# Shaping a minibinder against a Fulvivirga acyl carrier protein

The surface this binder covers, on an acyl carrier protein from Fulvivirga, is mostly helical and rich in acidic side chains, with a few hydrophobic and basic ones among them. The binder is a helical miniprotein of 66 residues.

Target sequence: MSATKANYLDEVKNILTDVGIESTSITEDSNLARDLGLDSLDLTDLMMRLEVKFGIQVNDLDAQQLATVEDVVNYLDKNLG

Starting binder sequence: SLGERLLREFLRRVGARGPFSPRQEEMVEHMTRAAARAFATAPPEEGQALLDHAVEKALRRIDALQ

A model of the two together, with the target as the first chain:
Amino acid sequence: MSATKANYLDEVKNILTDVGIESTSITEDSNLARDLGLDSLDLTDLMMRLEVKFGIQVNDLDAQQLATVEDVVNYLDKNLG
Amino acid sequence: SLGERLLREFLRRVGARGPFSPRQEEMVEHMTRAAARAFATAPPEEGQALLDHAVEKALRRIDALQ
């Protein structure tokens, strides 16, 4: 994993812990809904926080494709470099 | 509280773009509830930026609906 991707992973984990997910439960393979138990409001919250932190907008179609922590990290890497 | 003030301002800014169709009202409710969660836990220094972004995101999603 590149240093840039590691930074994105850290930020995603920080937001997930802010919404109550135990940090030791979070892996790259973790499914946001199925494994971490996020509902649609949690996912909207997560996306808004990421968008503010990184200065981006994630359209709804792209957001629907982000199922795992790794999907979110890869999306950030692709769209931010 | 800061979270309550941010939510009140969110509602004021989003509501000013009404009236909304029934589909748009469902999106308003969804975005409002998500924003309330975000504002309740946001660090104080991030509150204004989060408010501005949440309003913009809500209106973009609402405007995409008929």
């Amino acid at each position: 994993m590149s240093a840039t991707k590691a930074n994105y992973l850290d930020e995603v984990k920080n937001i997930l812990t802010d919404v109550g997910i135990e940090s030791t439960s979070i892996t790259e393979d973790s499914n946001l809904a199925r494994d971490l138990g996020l509902d649609s409001l949690d996912l909207t919250d997560l996306m808004m926080r990421l968008e503010v932190k990184f200065g981006i907008q994630v359209n709804d179609l792209d957001a629907q494709q982000l199922a795992t922590v790794e999907d979110v990290v890869n999306y950030l890497d692709k769209n931010l470099g | 509280s800061l979270g309550e003030r941010l939510l009140r301002e969110f509602l004021r800014r989003v509501g000013a773009r009404g009236p909304f169709s029934p589909r748009q009202e469902e999106m308003v409710e969804h975005m409002t509830r998500a924003a309330a969660r975000a504002f309740a836990t946001a660090p104080p220094e991030e509150g204004q930026a989060l408010l501005d972004h949440a309003v913009e995101k809500a209106l973009r999603r609402i405007d995409a609906l008929q």

All structures and binding outcomes here are computed, not measured.

At the start, binder helix 2 lies against target Leu41 and Thr44, while helix 3 runs past target Met48, Glu51 and Asp60. Each trial mutates the working design, meaning the best one so far. Residues belong to the binder unless marked as the target's.

## Trial 1: K57F

Hypothetically, would K57F make binding worse or better? Prediction: better.

Lys57, in helix 3, rests on target Met48 and forms a salt bridge with target Glu51. Phenylalanine spreads across target Thr44, Met47, Met48 and Glu51, while Arg60 takes over the salt bridge. The ring probably helps by burying more nonpolar surface. K57F joins the working design.

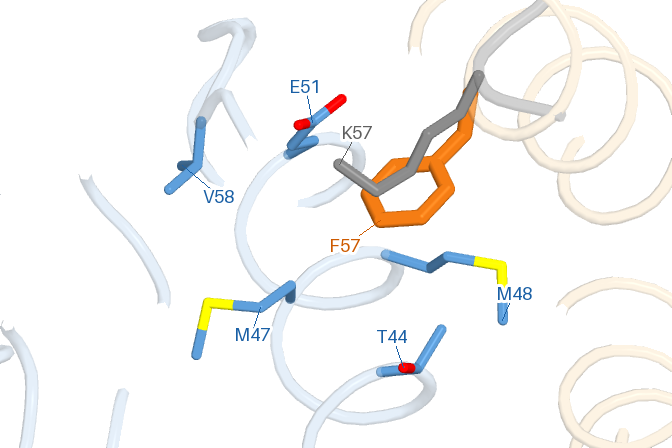
K57F beside target Thr44, Met47, Met48 and Glu51, with the old side chain gray, the new one orange and target residues blue. The close-ups each come from a single predicted structure, whose polar contacts are dashed; the text follows the consensus of the predictions, so the two can differ.

## Trial 2: A38S+F57K

Is A38S+F57K an upgrade? Prediction: no, a downgrade.

Ser38, in helix 2, hydrogen-bonds to target Asp45, which alanine only grazes. Restoring Lys57, however, gives up the ring's broad packing, a loss that plausibly outweighs the new bond. Neither mutation is kept.

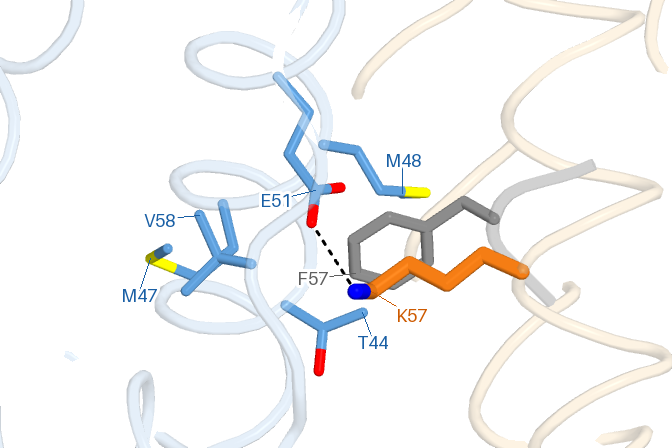
F57K beside target Thr44, Met47, Met48 and Glu51.

## Trial 3: A42V+R60K

Is A42V+R60K deleterious to binding? Prediction: no, it is strongly advantageous.

In the loop between helices 2 and 3, Val42 brushes target Arg49, where alanine has no lasting contact. Lys60 trades arginine's salt bridge with target Glu51 for a hydrogen bond to target Gln57. Nearby, Glu56 no longer sits close to that acid, and Ala38 and Thr41 gain backbone-mediated hydrogen bonds. The gain may reflect better overall seating, though neither mutation can take sole credit. Both are kept.

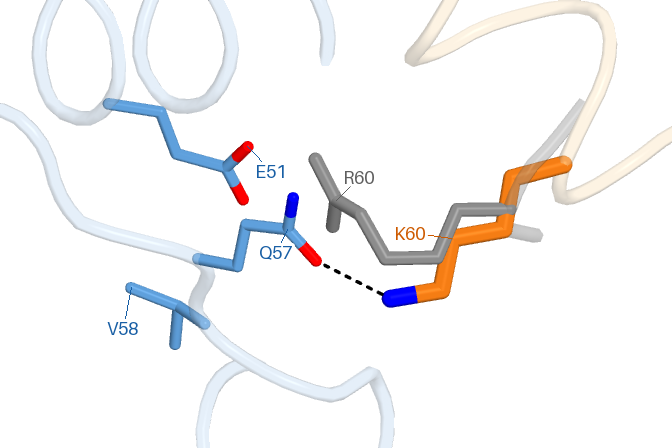
R60K beside target Glu51, Gln57 and Val58.

## Trial 4: H30E+F57K

Is it true that H30E+F57K would leave binding unaffected? Prediction: no, binding would drop sharply.

His30, in helix 2, hydrogen-bonds to target Thr44, and Phe57 covers the patch around target Met48. The variant cannot be placed reliably, so its contacts are unknown. Losing the ring while adding negative charge near an acidic surface is a plausible cause. The working design stands.

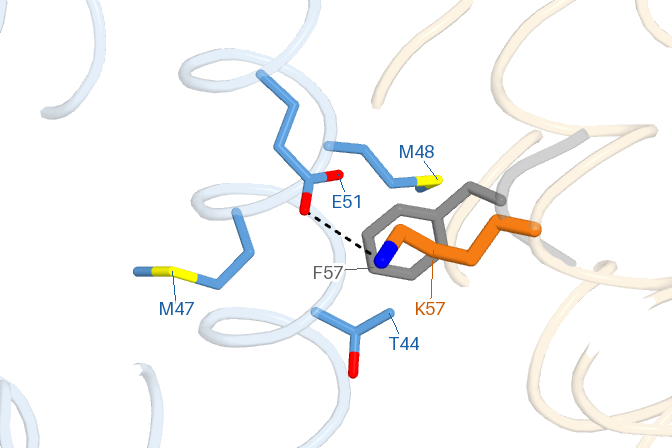
F57K with target Thr44, Met47, Met48 and Glu51.

## Trial 5: A34L+A38S+T41R

Is the binder worse than the working design after A34L+A38S+T41R? Prediction: no, it binds better.

All three sit in helix 2. Leu34 keeps alanine's contacts with target Leu41 and Thr44 and also reaches target Asp45 and Met48. Ser38 adds hydrogen bonds to target Asp45 and Arg49. Where Thr41 hydrogen-bonds to target Asp18 and Arg49, Arg41 forms salt bridges with target Asp42 and Asp45 and lies against target Val19, bonding to its backbone.

Together these gains apparently outweigh the loss of His30 contacts and Arg41's closeness to the positive target Arg49. All three mutations carry forward.

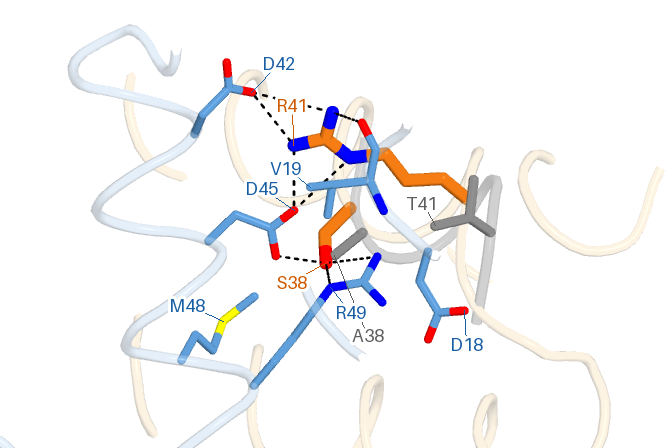
T41R and A38S among target Val19, Asp42, Asp45 and Arg49.

## Trial 6: L34V

Would L34V make binding worse or better? Prediction: neither, it stays about the same.

The shorter valine loses leucine's contact with target Met48 but still meets target Leu41, Thr44 and Asp45. That seems sufficient, perhaps because helix 3 also covers the methionine. Leu34 stays.

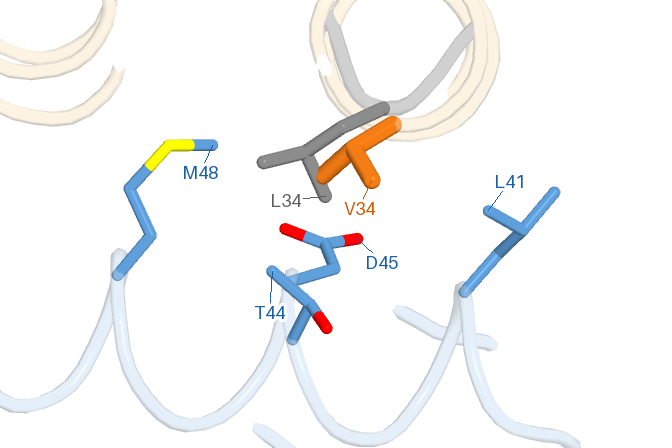
L34V against target Leu41, Thr44, Asp45 and Met48.

## Trial 7: R41L+F57K

Is R41L+F57K an upgrade? Prediction: no, a major downgrade.

Leucine cannot make Arg41's salt bridges, and the binder shifts. Lys57 leaves the ring's patch to pair with target Asp39 and Asp42, while Arg37 loses its bridge to target Asp39. New salt bridges evidently need not compensate for a disrupted interface. Both mutations are dropped.

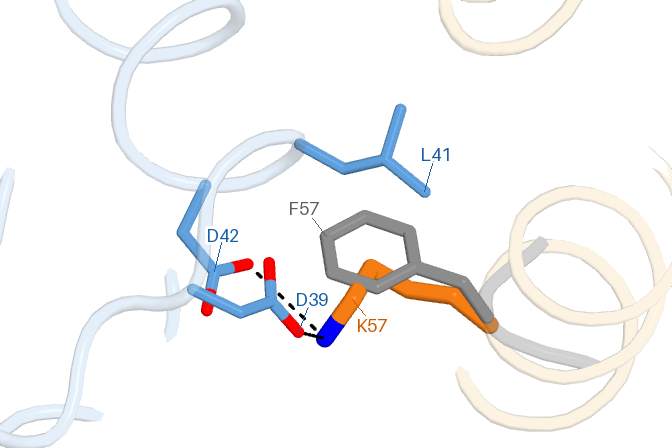
F57K near target Asp39, Leu41 and Asp42, with the old binder laid onto the new pose.

## Trial 8: A54N

Is A54N deleterious to binding? Prediction: yes, severely.

Ala54, in helix 3, sits against target Met48. Asparagine keeps that contact, but Leu50 loses its hold on the methionine, and Ser38 and Arg41 each lose a hydrogen bond. A larger, polar side chain probably fits this snug, oily spot poorly. Ala54 stays.

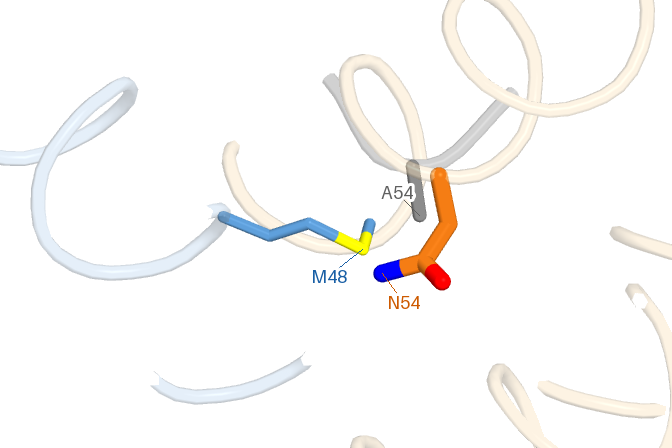
A54N against target Met48.

## Trial 9: R61I

Would R61I leave binding unaffected? Prediction: no, binding would fall steeply.

Arg61, in helix 3, forms a salt bridge with target Asp60. Isoleucine has no charge to offer, and no dependable binding arrangement emerges, suggesting that this pair anchors one end of the interface. Arg61 stays.

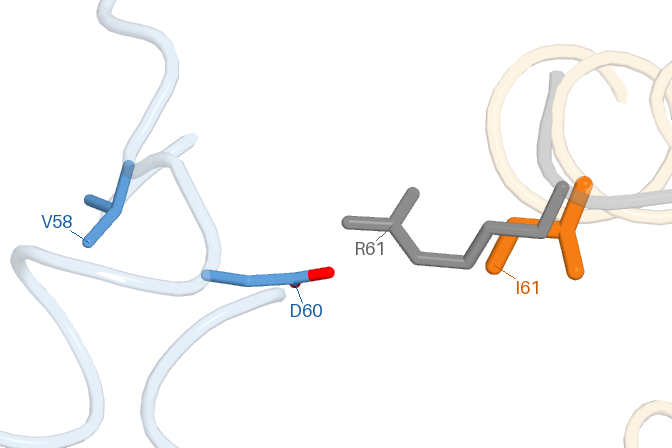
R61I with target Val58 and Asp60.

## Trial 10: E46H+F57L

Does E46H+F57L leave the binder worse than the working design? Prediction: yes, it binds much worse.

Glu46, in helix 3, pairs with target Lys53 while lying near the like-charged target Asp18. Histidine makes no stable contact there. Leu57 only skims target Thr44 and Met48, hinting that hydrophobicity without the ring's size and shape is insufficient. Neither mutation is kept.

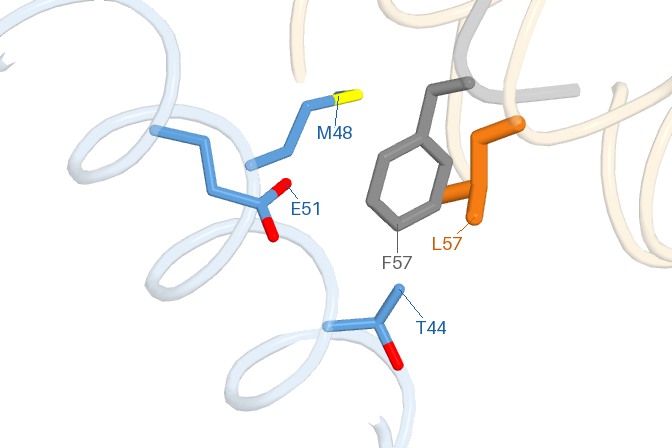
F57L beside target Thr44, Met48 and Glu51.

## Trial 11: S38Q+A49Y

Hypothetically, would S38Q+A49Y weaken or strengthen binding? Prediction: weaken it greatly.

Ser38 bonds to target Asp45 and Arg49, while Ala49, in helix 3, just reaches target Val52. Both replacements are bulkier, so crowding is possible, but the modelled complex is too uncertain to show it. The working design is unchanged.

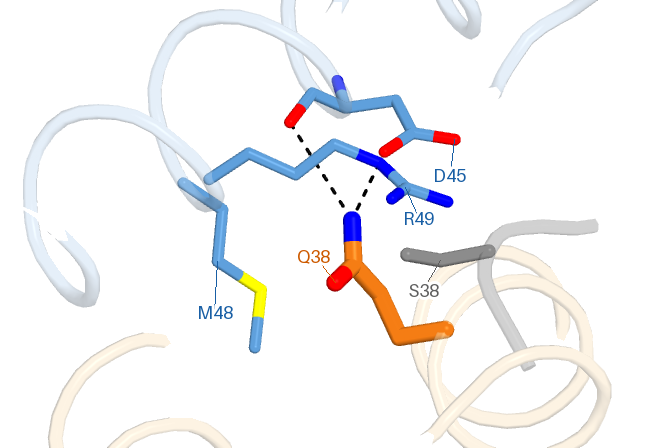
S38Q with target Asp45, Met48 and Arg49.

## Trial 12: R37N+V42W+A49F

Is R37N+V42W+A49F an upgrade? Prediction: no, a large downgrade.

Two marginal contacts grow: Trp42 lies across target Ile15, Val19, Asp45, Leu46 and Arg49, and Phe49 meets target Val52. But Asn37 replaces arginine's salt bridges to target Asp39 and Asp42 with a hydrogen bond to target Asp45, and Glu46 loses its bridge too. The lost charge pairs may matter more than the added packing. All three are discarded.

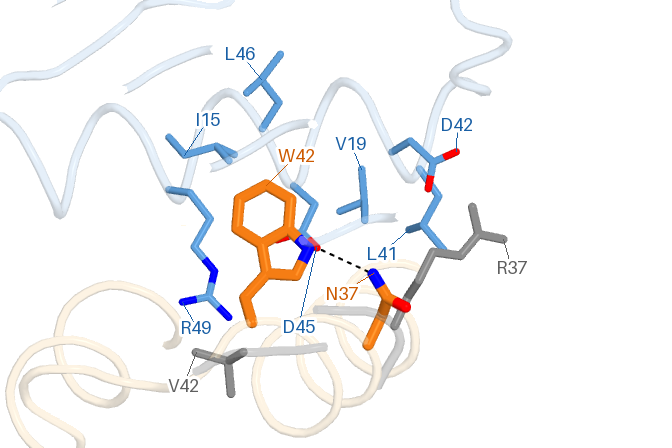
V42W and R37N among target Ile15, Val19, Asp42, Asp45, Leu46 and Arg49.

## Trial 13: E46Y+F57I

Is E46Y+F57I deleterious to binding? Prediction: yes, highly deleterious.

Tyr46 rests on target Val52 instead of pairing with target Lys53. Ile57 retains only a glancing contact with target Thr44, and Arg41 loses its salt bridges. Like leucine, isoleucine seems a poor substitute for the ring, although both trials also change Glu46. Neither mutation is kept.

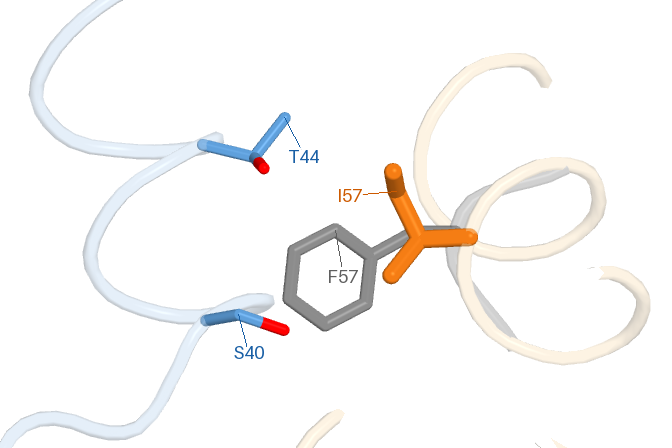
F57I near target Ser40 and Thr44, with the old binder laid onto the new pose.

## Trial 14: R41M+R61P

Is it true that R41M+R61P would leave binding unaffected? Prediction: no, binding would plunge.

Both arginines pair with target aspartates, which neither replacement can do, and proline may also distort helix 3. The variant has no trustworthy placement, so these reasons remain inferences. Both arginines stay.

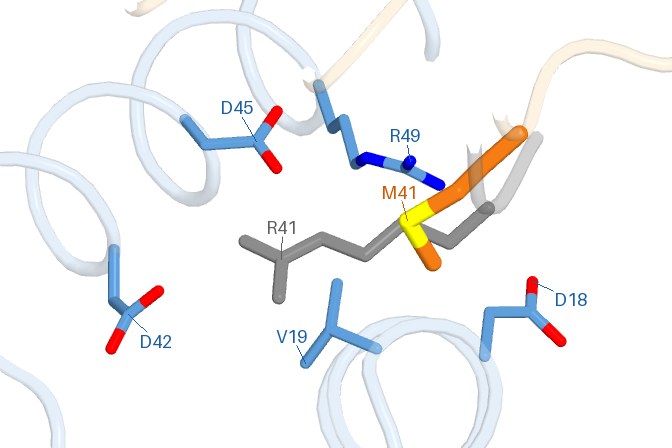
R41M with target Val19, Asp42, Asp45 and Arg49.

## Trial 15: V42L+E46K+F57K

Is the binder worse than the working design after V42L+E46K+F57K? Prediction: yes, far worse.

The binder docks differently. Leu42 and Lys46 find no steady partners, so the bridge to target Lys53 is gone. Lys57 again pairs with target Asp39 and Asp42, suggesting that without the ring these acids can draw helix 3 away from target Met48. The working design stands.

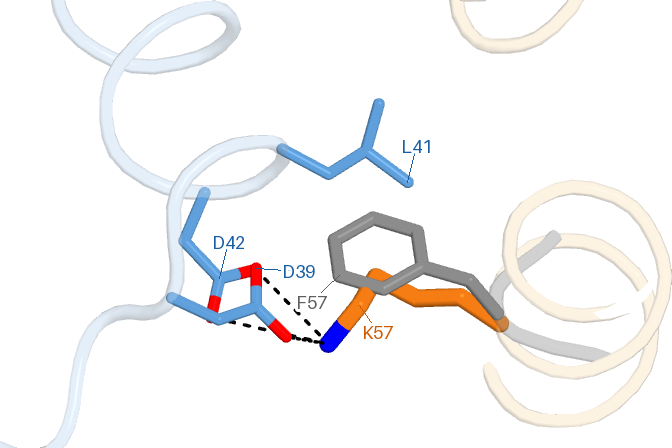
F57K near target Asp39, Leu41 and Asp42, with the old binder laid onto the new pose.

## Trial 16: R41Q+R61H

Would R41Q+R61H make binding worse or better? Prediction: much worse.

Glutamine and histidine can hydrogen-bond, but they lack arginine's reach and dependable positive charge. No clear docking emerges. Polarity alone probably cannot replace the salt bridges to target Asp42, Asp45 and Asp60. Both mutations are dropped.

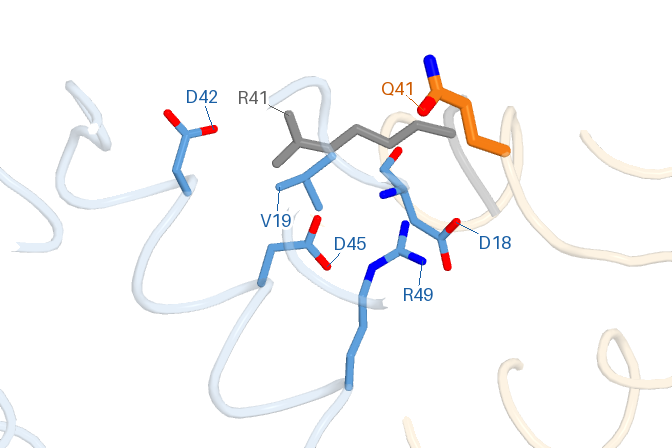
R41Q with target Val19, Asp42, Asp45 and Arg49.

## Trial 17: L34M+S38K

Is L34M+S38K an upgrade? Prediction: no, a steep downgrade.

Leu34 and Ser38 both meet target Asp45, but the variant's contacts cannot be assigned reliably. Methionine stays hydrophobic, whereas lysine brings length and positive charge beside target Arg49. That makes S38K the likelier culprit, though it is not tested alone. Neither is kept.

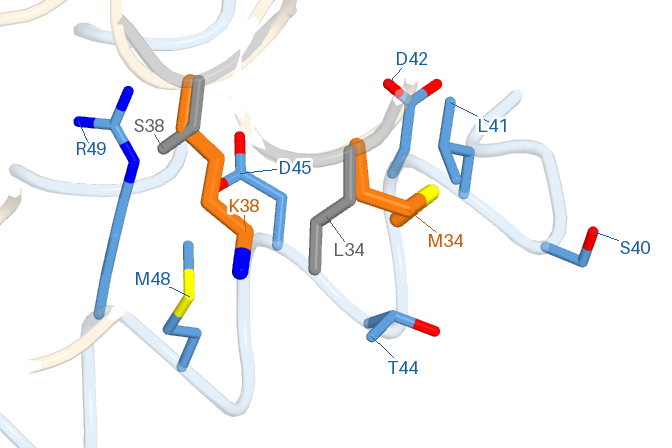
L34M and S38K near target Leu41, Asp45, Met48 and Arg49, with the variant laid onto the earlier design's pose.

## Trial 18: R41L

Is R41L deleterious to binding? Prediction: yes, strongly.

Leucine still touches target Val19 but gives up the hydrogen bond to its backbone and the salt bridges with target Asp42 and Asp45. Glu46 and Leu50 also lose contacts. This single mutation isolates Arg41's importance and suggests that packing cannot replace its polar network. Arg41 stays.

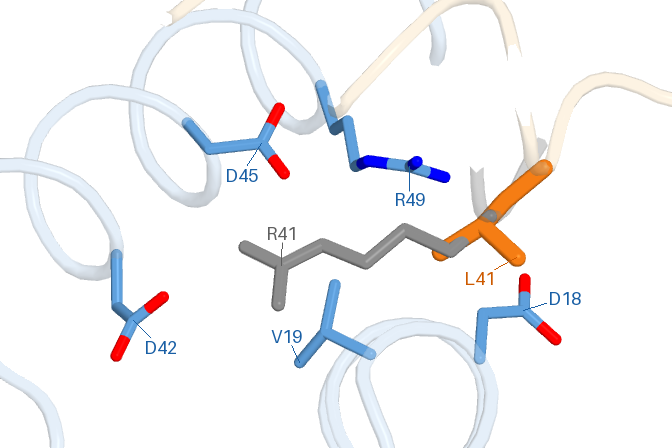
R41L among target Val19, Asp42, Asp45 and Arg49.

## What the target wants

The best design comes from trial 5 and carries A34L+A38S+T41R+A42V+K57F+R60K. It is predicted to bind far better than the start, with a confidently modelled interface.

Final binder sequence: SLGERLLREFLRRVGARGPFSPRQEEMVEHMTRLAARSFARVPPEEGQALLDHAVEFALKRIDALQ

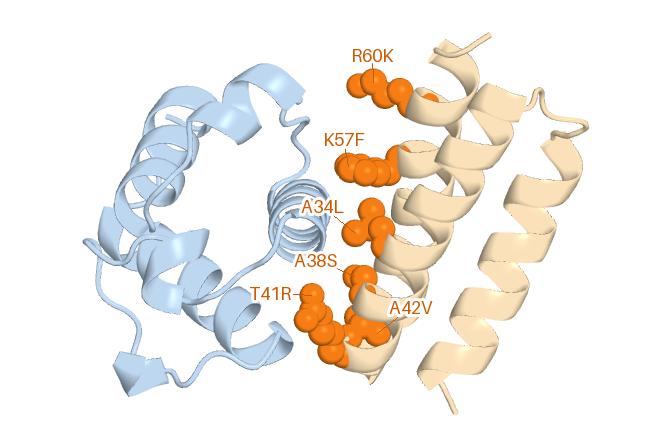
The final complex, with the target pale blue, the binder pale orange and side chains that differ from the start as orange spheres.

The predictions favor arginines facing the target's aspartates: Arg41 at target Asp42 and Asp45, Arg61 at target Asp60 and, on less direct evidence, Arg37 at target Asp39 and Asp42.

Around target Thr44 and Met48, they favor a fitted hydrophobic patch, with aromatic Phe57, small Ala54 and leucine or valine at position 34. A small hydrogen-bonding serine suits position 38 beside target Asp45 and Arg49, though Ser38, like Val42 and Lys60, enters only as part of a combination.

The predictions disfavor neutralizing those arginines, replacing Phe57 with lysine or an aliphatic side chain, and putting larger polar residues at positions 38 and 54. Extra packing at the rim is not expected to make up for the loss of these charge pairs or the ring.